The target is a DUF3828 domain-containing protein from Enterobacteriaceae.

Target sequence: MKTSIIMSLLFSASAFAQPDMTASHEPQQAARHFNEWYIQQVTAGKFPITDSNEIDKYVTADSLNELRHAQDPRYADEEFYDADFFLKAQDTGEDWLQNVTVVSAEYDPVCTNVYIAFGKKEEHIIIDCMVRENGIWKVKSVARQLAIRPYESRK

Starting minibinder: MTKEQLDKFAKRLLIHVAHKGDSLGSSGFAIELGEDEGYEVNEKDKTVSIYLSDDKKVVINLSKYKNIEDITYEDQLKSVDEVIEAIKEYRSR

Predicted complex (target, then binder):
């Protein structure tokens, strides 16, 4: 007969505040998960803005409505984007699929700005403006990170 | 507000201006920060200046706030809209 001593480790509920272990309650995780999913879709030749209901889980309804409106050929002359709206690039980099990194997050009264780097060198950085919609952190807007510098007059 | 808080506000403001410009797509206008664009803070006057060119700037007065945390959602958006309107006006010339 095999005698097994099962040591039950009971984690007592701590009186201290614990981090929220739910991914949907942290804007950094929500932004990272969206970008990982989105790069996978684009790399597979899909266009989630019009071809997926799953994107509704990640992006605010108002932003999706605007993006979907821009894809309608009836409005192509009035509304178009020169690069992929979420990636801020015309193509994915070869190593982006495996390398989506949260660089930082900055809270402000309008939204939480999550900085996401694509690629191992982390040279392509976008900023996801994250807001809560019905209790879920979603992407409201995306900006490419620009050099923000003190003003210098032209020489 | 301290010089460090004014600097933080200026950077925050420009990030939101970039978000607003990028969300407008082709039917709006793209907001691009060029070589002669940037920000300047003045701790004495409690201002943040956003330069669109050597000849055009937007000045945001923050003297009514003691700390950056006192700036409301509404006042933050108002500052963003002020810069956006100035950019639209500047580029329509």
């Amino acid at each position: 007969m095999k005698t097994s001593i099962i040591m039950s480790l009971l984690f007592s509920a701590s009186a201290f505040a614990q981090p929220d272990m739910t991914a949907s309650h942290e804007p950094q995780q929500a932004a990272r998960h969206f970008n990982e999913w989105y790069i996978q879709q684009v790399t597979a030749g899909k266009f989630p803005i019009t071809d997926s209901n799953e994107i509704d889980k990640y992006v605010t309804a108002d932003s999706l409505n605007e993006l979907r409106h821009a894809q309608d050929p009836r409005y192509a002359d009035e509304e178009f984007y020169d690069a992929d709206f979420f990636l801020k690039a015309q193509d994915t980099g070869e190593d982006w699929l495996q390398n989506v990194t949260v660089v930082s997050a900055e809270y402000d009264p309008v939204c939480t700005n999550v900085y996401i780097a694509f690629g191992k060198k982390e040279e392509h950085i976008i900023i996801d403006c994250m807001v809560r919609e019905n209790g879920i952190w979603k992407v409201k807007s995306v900006a490419r990170q620009l050099a923000i510098r003190p003003y210098e007059s032209r020489k | 507000m301290t010089k460090e808080q004014l600097d933080k506000f200026a950077k925050r403001l420009l990030i939101h201006v970039a978000h607003k410009g990028d969300s407008l797509g082709s039917s709006g206008f793209a907001i691009e920060l060029g070589e002669d664009e940037g920000y300047e803070v003045n701790e004495k006057d409690k201002t943040v200046s956003i330069y669109l060119s050597d000849d055009k700037k937007v000045v945001i007065n923050l003297s009514k706030y003691k700390n950056i945390e006192d700036i409301t959602y509404e006042d933050q958006l108002k500052s963003v809209d002020e810069v956006i309107e100035a950019i639209k006006e500047y580029r329509s010339r």

All structures here are computer models, and every effect on binding is an estimate that no experiment has tested.

## Two tyrosines in helix 1

Before we order the binder with leucine 14 to tyrosine and histidine 16 to tyrosine, do these substitutions hurt binding? Yes, predicted binding suffers badly.

Tyr14 still rests against target Ile148, and Tyr16 keeps the histidine's hydrogen bond to target Asp108 while adding one to Asn113. However, binder Ile15 loses target Ile148, and binder Ser26 loses its hydrogen bonds to the target's backbone. The larger rings may disturb their neighbors.

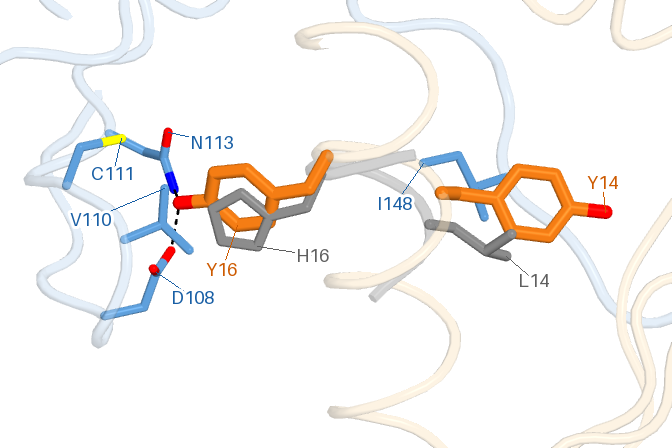
Leucine 14 and histidine 16 to tyrosine near target Asp108, Asn113 and Ile148, with old side chains gray, new ones orange and target residues blue. The close-ups each come from a single predicted structure, whose polar contacts are dashed; the text follows the consensus of the predictions, so the two can differ.

## Positions 51 and 54

Will tyrosine 51 to aspartate and aspartate 54 to proline let the binder engage the target more strongly? No, less strongly, the model suggests.

Both original residues hold target Tyr151. Asp51, on the binder's second strand, loses the ring's contact, and Pro54, in a loop, touches Tyr151 but cannot replace the aspartate's hydrogen bond. The binder also shifts position.

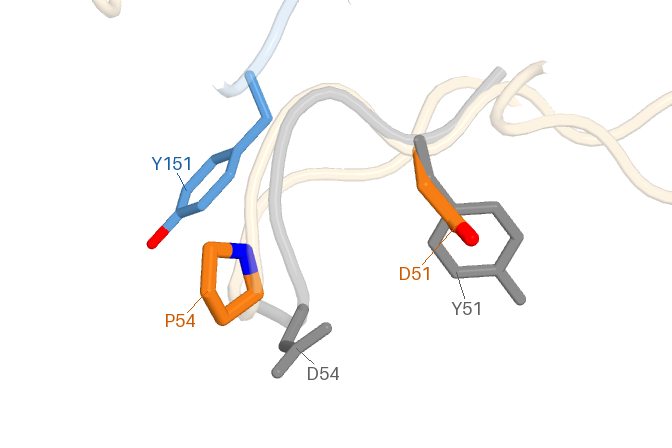
Tyrosine 51 to aspartate and aspartate 54 to proline beside target Tyr151.

## Positions 18 and 54

If we built a variant with alanine 18 to glutamate and aspartate 54 to leucine, would it beat the parent sequence, still our starting design? Probably not; it is predicted to fall short.

Glu18 reaches further from helix 1 than alanine, meeting target Ala143 and Leu146, though these are nonpolar partners for a charged group. Leu54 only grazes target Tyr151. Both variants at 54 give up the hydrogen bond there, hinting that it matters.

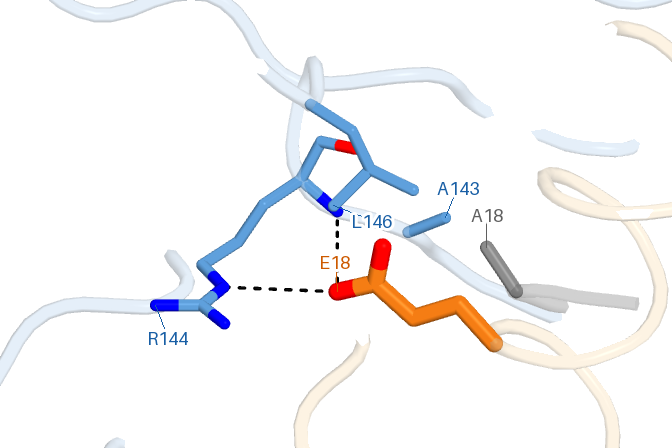
Alanine 18 to glutamate near target Ala143, Arg144 and Leu146.

## Glutamine at 19

What does histidine 19 to glutamine do to the strength of the complex? It strengthens it in the model.

From helix 1, His19 hydrogen-bonds to target Asn113 and Ser141. Gln19 keeps the Asn113 bond and the contact with Val142 and Ala143, but trades Ser141 for the backbone of Ile127. A flexible amide may meet these polar partners more comfortably than a rigid ring. This variant becomes the parent sequence.

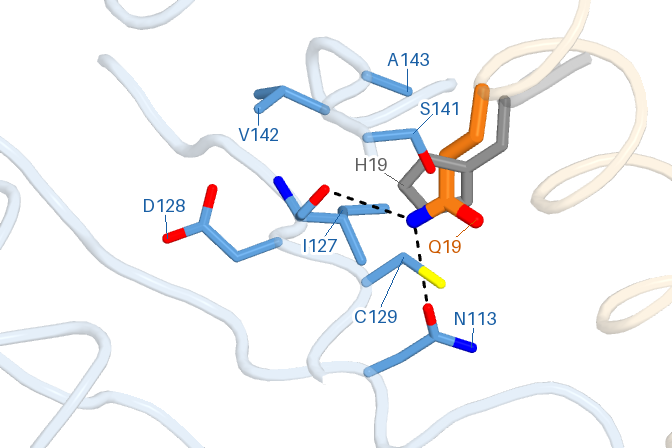
Histidine 19 to glutamine among target Asn113, Ile127, Ser141, Val142 and Ala143.

## Positions 16 and 19

With histidine 16 to lysine and glutamine 19 to threonine, does the binder gain or lose affinity? It gains predicted affinity.

Lys16 turns a hydrogen bond with target Asp108 into a salt bridge, a natural match for that acidic side chain. The shorter Thr19 gives up glutamine's hydrogen bonds and settles against target Cys129 and Ser141. The binder shifts, its Arg12 pairing with target Glu106 and its Glu32 with target Lys88. Neither substitution can take sole credit, and both enter the parent sequence.

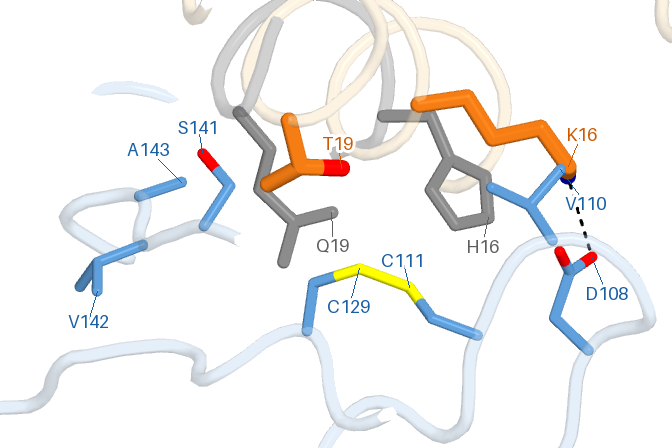
Histidine 16 to lysine and glutamine 19 to threonine near target Asp108, Val110, Cys129 and Ser141.

## Positions 32 and 76

Do glutamate 32 to isoleucine and glutamine 76 to proline hurt binding? Yes, the prediction is far worse.

The model cannot place this variant reliably, so its contacts are unknown. Isoleucine cannot form Glu32's salt bridge with target Lys88, and proline may distort the binder's third helix, where Gln76 only brushes target Asp108.

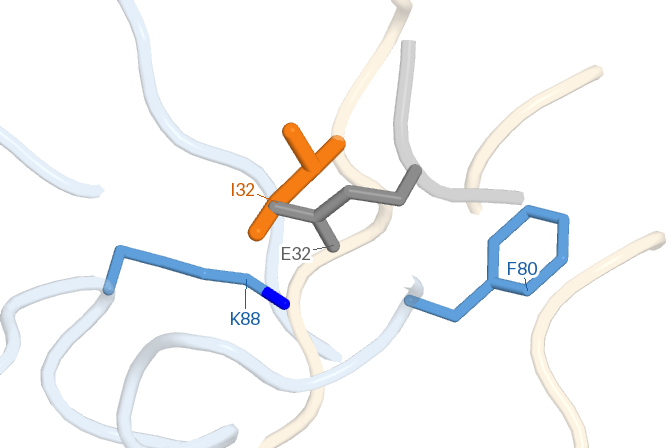
Glutamate 32 to isoleucine, overlaid on the earlier complex near target Phe80 and Lys88.

## Positions 25 and 73

Will glycine 25 to leucine and tyrosine 73 to phenylalanine make the binder hold on more strongly? No, much less strongly, according to the model.

Gly25 sits in a loop with no lasting target contact, and leucine there just skims target Glu66. In helix 3, Tyr73 lies against target Pro109 and Val110, whereas Phe73 keeps only Pro109 as the binder shifts.

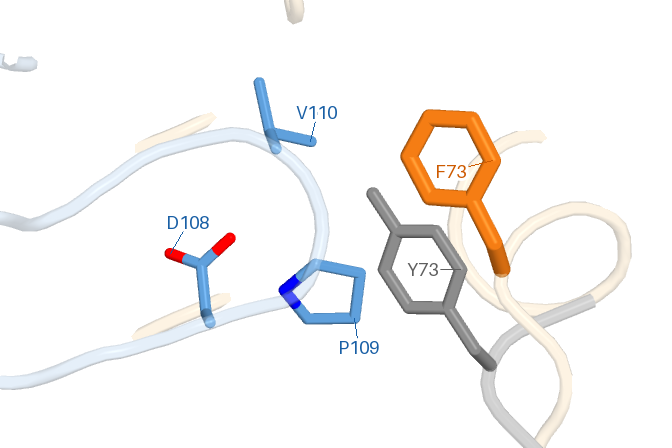
Tyrosine 73 to phenylalanine beside target Asp108, Pro109 and Val110.

## Position 73 alone

Would a variant carrying only tyrosine 73 to phenylalanine beat the parent sequence? Probably not; it is expected to fall far short.

The ring loses steady contact with the target, and binder Glu32 loses its salt bridge to target Lys88. The missing hydroxyl may help position the ring, though the models show no hydrogen bond from it to the target.

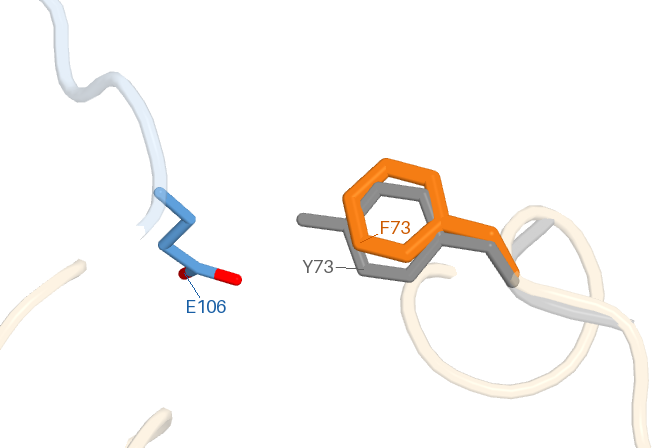
Tyrosine 73 to phenylalanine, with target Glu106 shown.

## Positions 25 and 26

What do glycine 25 to leucine and serine 26 to alanine do to the complex? They weaken it sharply in the model.

Leu25 makes glancing contact with target His69, while position 26, in helix 2, has no stable target partner before or after. Binder Asp36 even gains a salt bridge to target Arg154, so these contacts do not explain the drop.

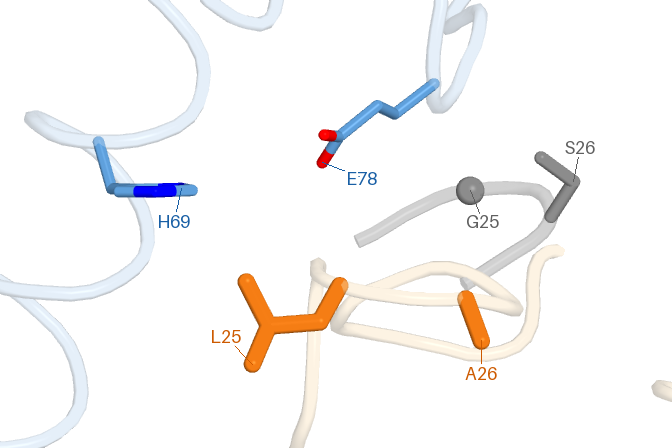
Glycine 25 to leucine and serine 26 to alanine near target His69 and Glu78.

## Position 25 alone

Does glycine 25 to leucine by itself gain or lose affinity? It loses a great deal of predicted affinity.

Leu25 now leans on target Glu66, while binder Lys16 loses target Val110. Every variant containing Leu25 fares badly, perhaps because this loop needs a backbone shape that glycine adopts more easily.

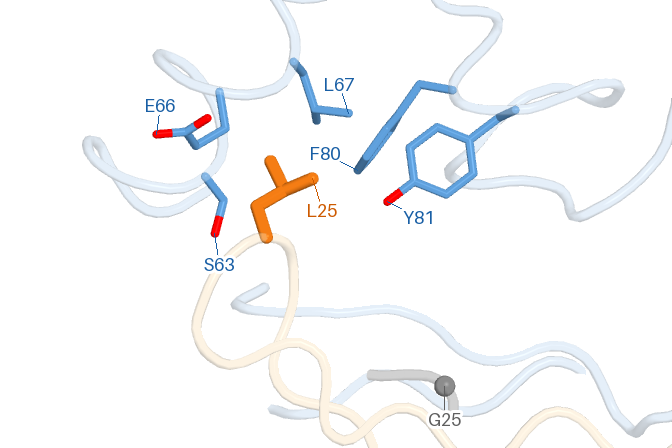
Glycine 25 to leucine near target Glu66, Leu67, Phe80 and Tyr81.

## Positions 14 and 32

Would ordering leucine 14 to isoleucine with glutamate 32 to leucine cost us binding? Yes, predicted binding suffers heavily.

No trustworthy arrangement of the complex emerges. Isoleucine branches close to the backbone, which may suit helix 1 and target Ile148 less well than leucine does. Leu32 also removes the charge that pairs with target Lys88. Either could be responsible.

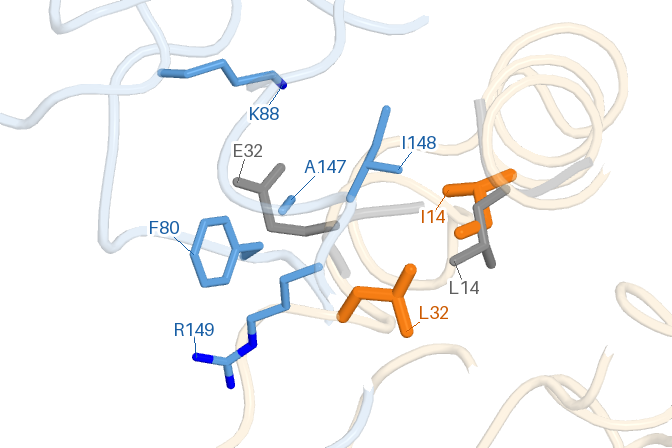
Leucine 14 to isoleucine and glutamate 32 to leucine, with target Lys88 and Ile148 shown.

## Positions 24 and 77

Will leucine 24 to methionine and leucine 77 to phenylalanine tighten the binder's grip? No, the modeled grip is far weaker.

Met24, in helix 1, loses leucine's faint contact with target Glu66. Phe77, in helix 3, meets target Val110 more fully than leucine does, but the binder shifts, possibly to make room for the ring.

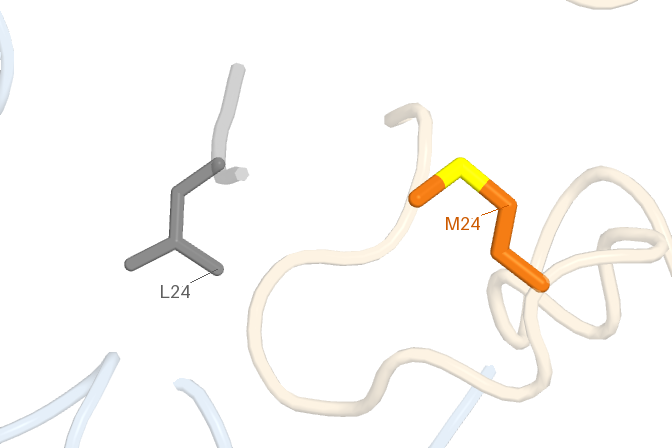
Leucine 24 to methionine, with no target residue close enough to draw.

## Two phenylalanines in helix 2

Would a binder built with alanine 30 to phenylalanine and aspartate 36 to phenylalanine outdo the parent sequence? Probably not; the model puts it far behind.

Ala30 fits against target Phe85, but Phe30 only brushes Tyr81. Phe36 swaps a light touch on target Tyr151 for equally light ones on Ala147 and Arg149. The binder moves, and its Gly34 loses a backbone hydrogen bond to target Arg149, suggesting that the rings fit poorly.

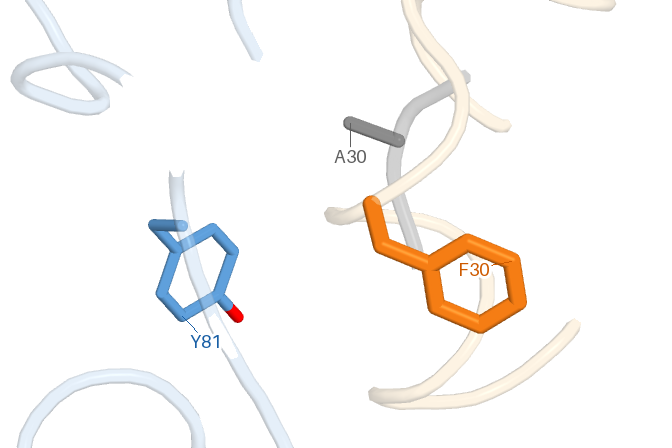
Alanine 30 to phenylalanine beside target Tyr81.

## Positions 22 and 35

What do aspartate 22 to threonine and glutamate 35 to aspartate do to the strength of the complex? They are predicted to weaken it greatly.

Thr22, in helix 1, reaches target Phe85 and Ser141, where aspartate had no steady partner. Asp35, in helix 2, turns a marginal contact with target Arg149 into a salt bridge and a backbone hydrogen bond. These gains leave the result unexplained, although both new residues generally favor helices less than those they replace.

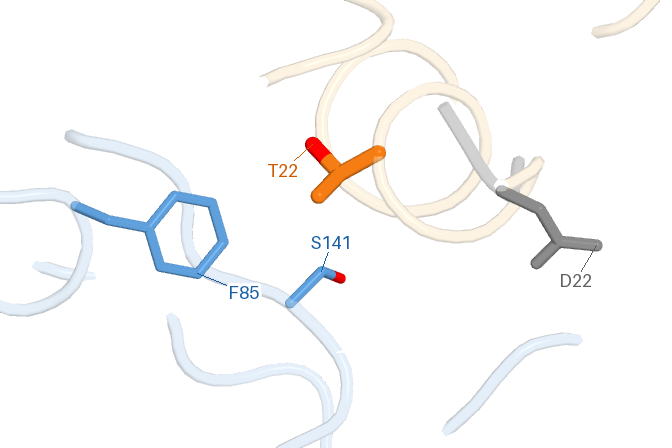
Aspartate 22 to threonine near target Phe85 and Ser141.

## Positions 14 and 15

Does a variant with leucine 14 to methionine and isoleucine 15 to leucine gain or lose affinity? Its computed affinity falls steeply.

Met14 stays on target Ile148. Leu15 keeps target Ile127 but exchanges Ile148 for Tyr115 and Gln145. The binder shifts, its Lys11 losing target Ile148 and its Arg12 losing the salt bridge to target Glu106. Shape seems to matter here as well as hydrophobicity.

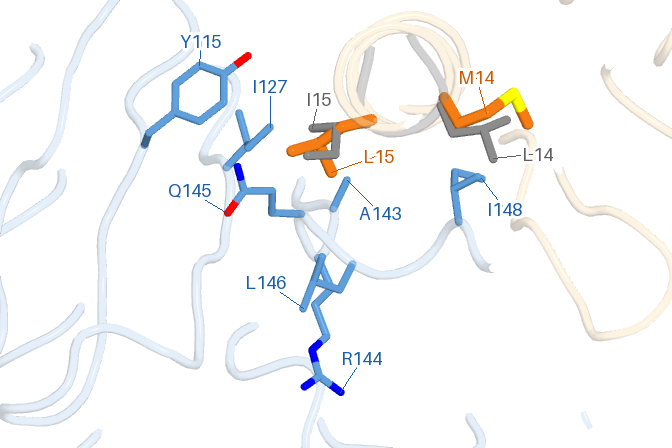
Leucine 14 to methionine and isoleucine 15 to leucine near target Tyr115, Ile127, Gln145 and Ile148.

## Positions 19 and 36

Before we order threonine 19 to glutamine with aspartate 36 to glutamate, do they hurt binding? No, they are predicted to help.

Gln19 leaves threonine's contacts with target Cys129 and Ser141 and restores the hydrogen bonds to Asn113 and the Ile127 backbone. Position 36, formerly just skimming target Tyr151, now hydrogen-bonds through its backbone to Arg154. As the binder shifts, its Lys8 takes over target Glu106 from Arg12, and its Glu32 releases target Lys88. Both substitutions are kept, though their separate contributions are unknown.

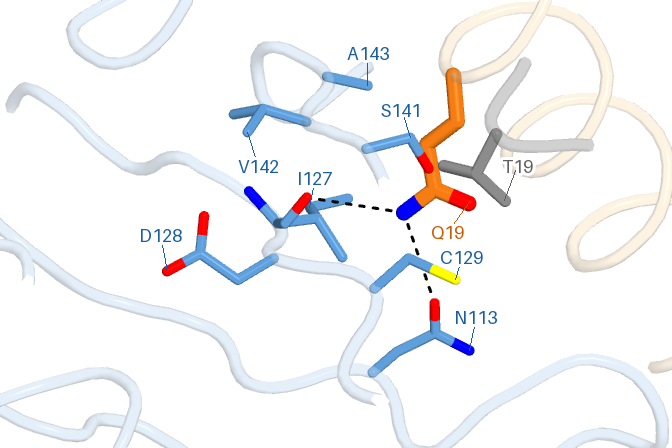
Threonine 19 to glutamine among target Asn113, Ile127, Val142 and Ala143.

## What this target wants

The best design overall carries histidine 16 to lysine, histidine 19 to glutamine and aspartate 36 to glutamate. Its interface is modeled with confidence, and its predicted binding is far better than the starting design's.

Final sequence: MTKEQLDKFAKRLLIKVAQKGDSLGSSGFAIELGEEEGYEVNEKDKTVSIYLSDDKKVVINLSKYKNIEDITYEDQLKSVDEVIEAIKEYRSR

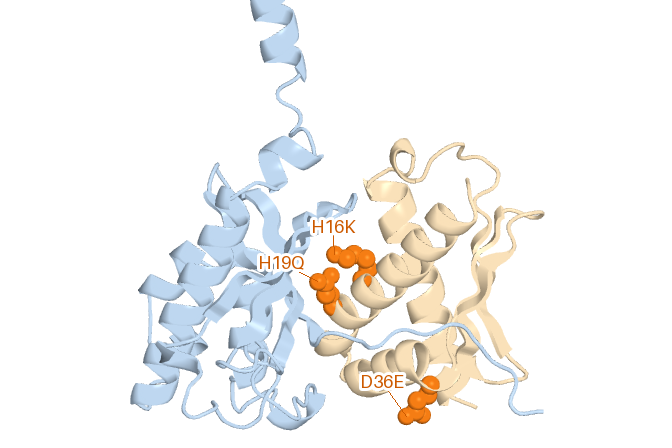
The final complex, with the target pale blue, the binder pale orange and the substituted side chains as orange spheres.

Along the binder's first helix, the predictions favor positive charges at 8 and 16, facing target Glu106 and Asp108, and an amide at 19 for target Asn113 and the Ile127 backbone. Binder Leu14 and Ile15 supply nonpolar contact with target Ile148 and Ile127, and Asp22 pairs with target Lys88.

Further along, they favor acidic residues at binder positions 35 to 37, near target Arg144 and Arg154. Binder Tyr39, Tyr51 and Asp54 hold the target's stretch from Ile148 to Arg154, while binder Tyr73, Gln76 and Leu77 cover target Val110.

The clearest things to avoid are leucine at 25 and phenylalanine at 73, each predicted to be costly by itself. Variants that replace Leu14 or Asp54, make position 32 nonpolar or add bulky rings to the helices also fare poorly, though that evidence comes from paired substitutions.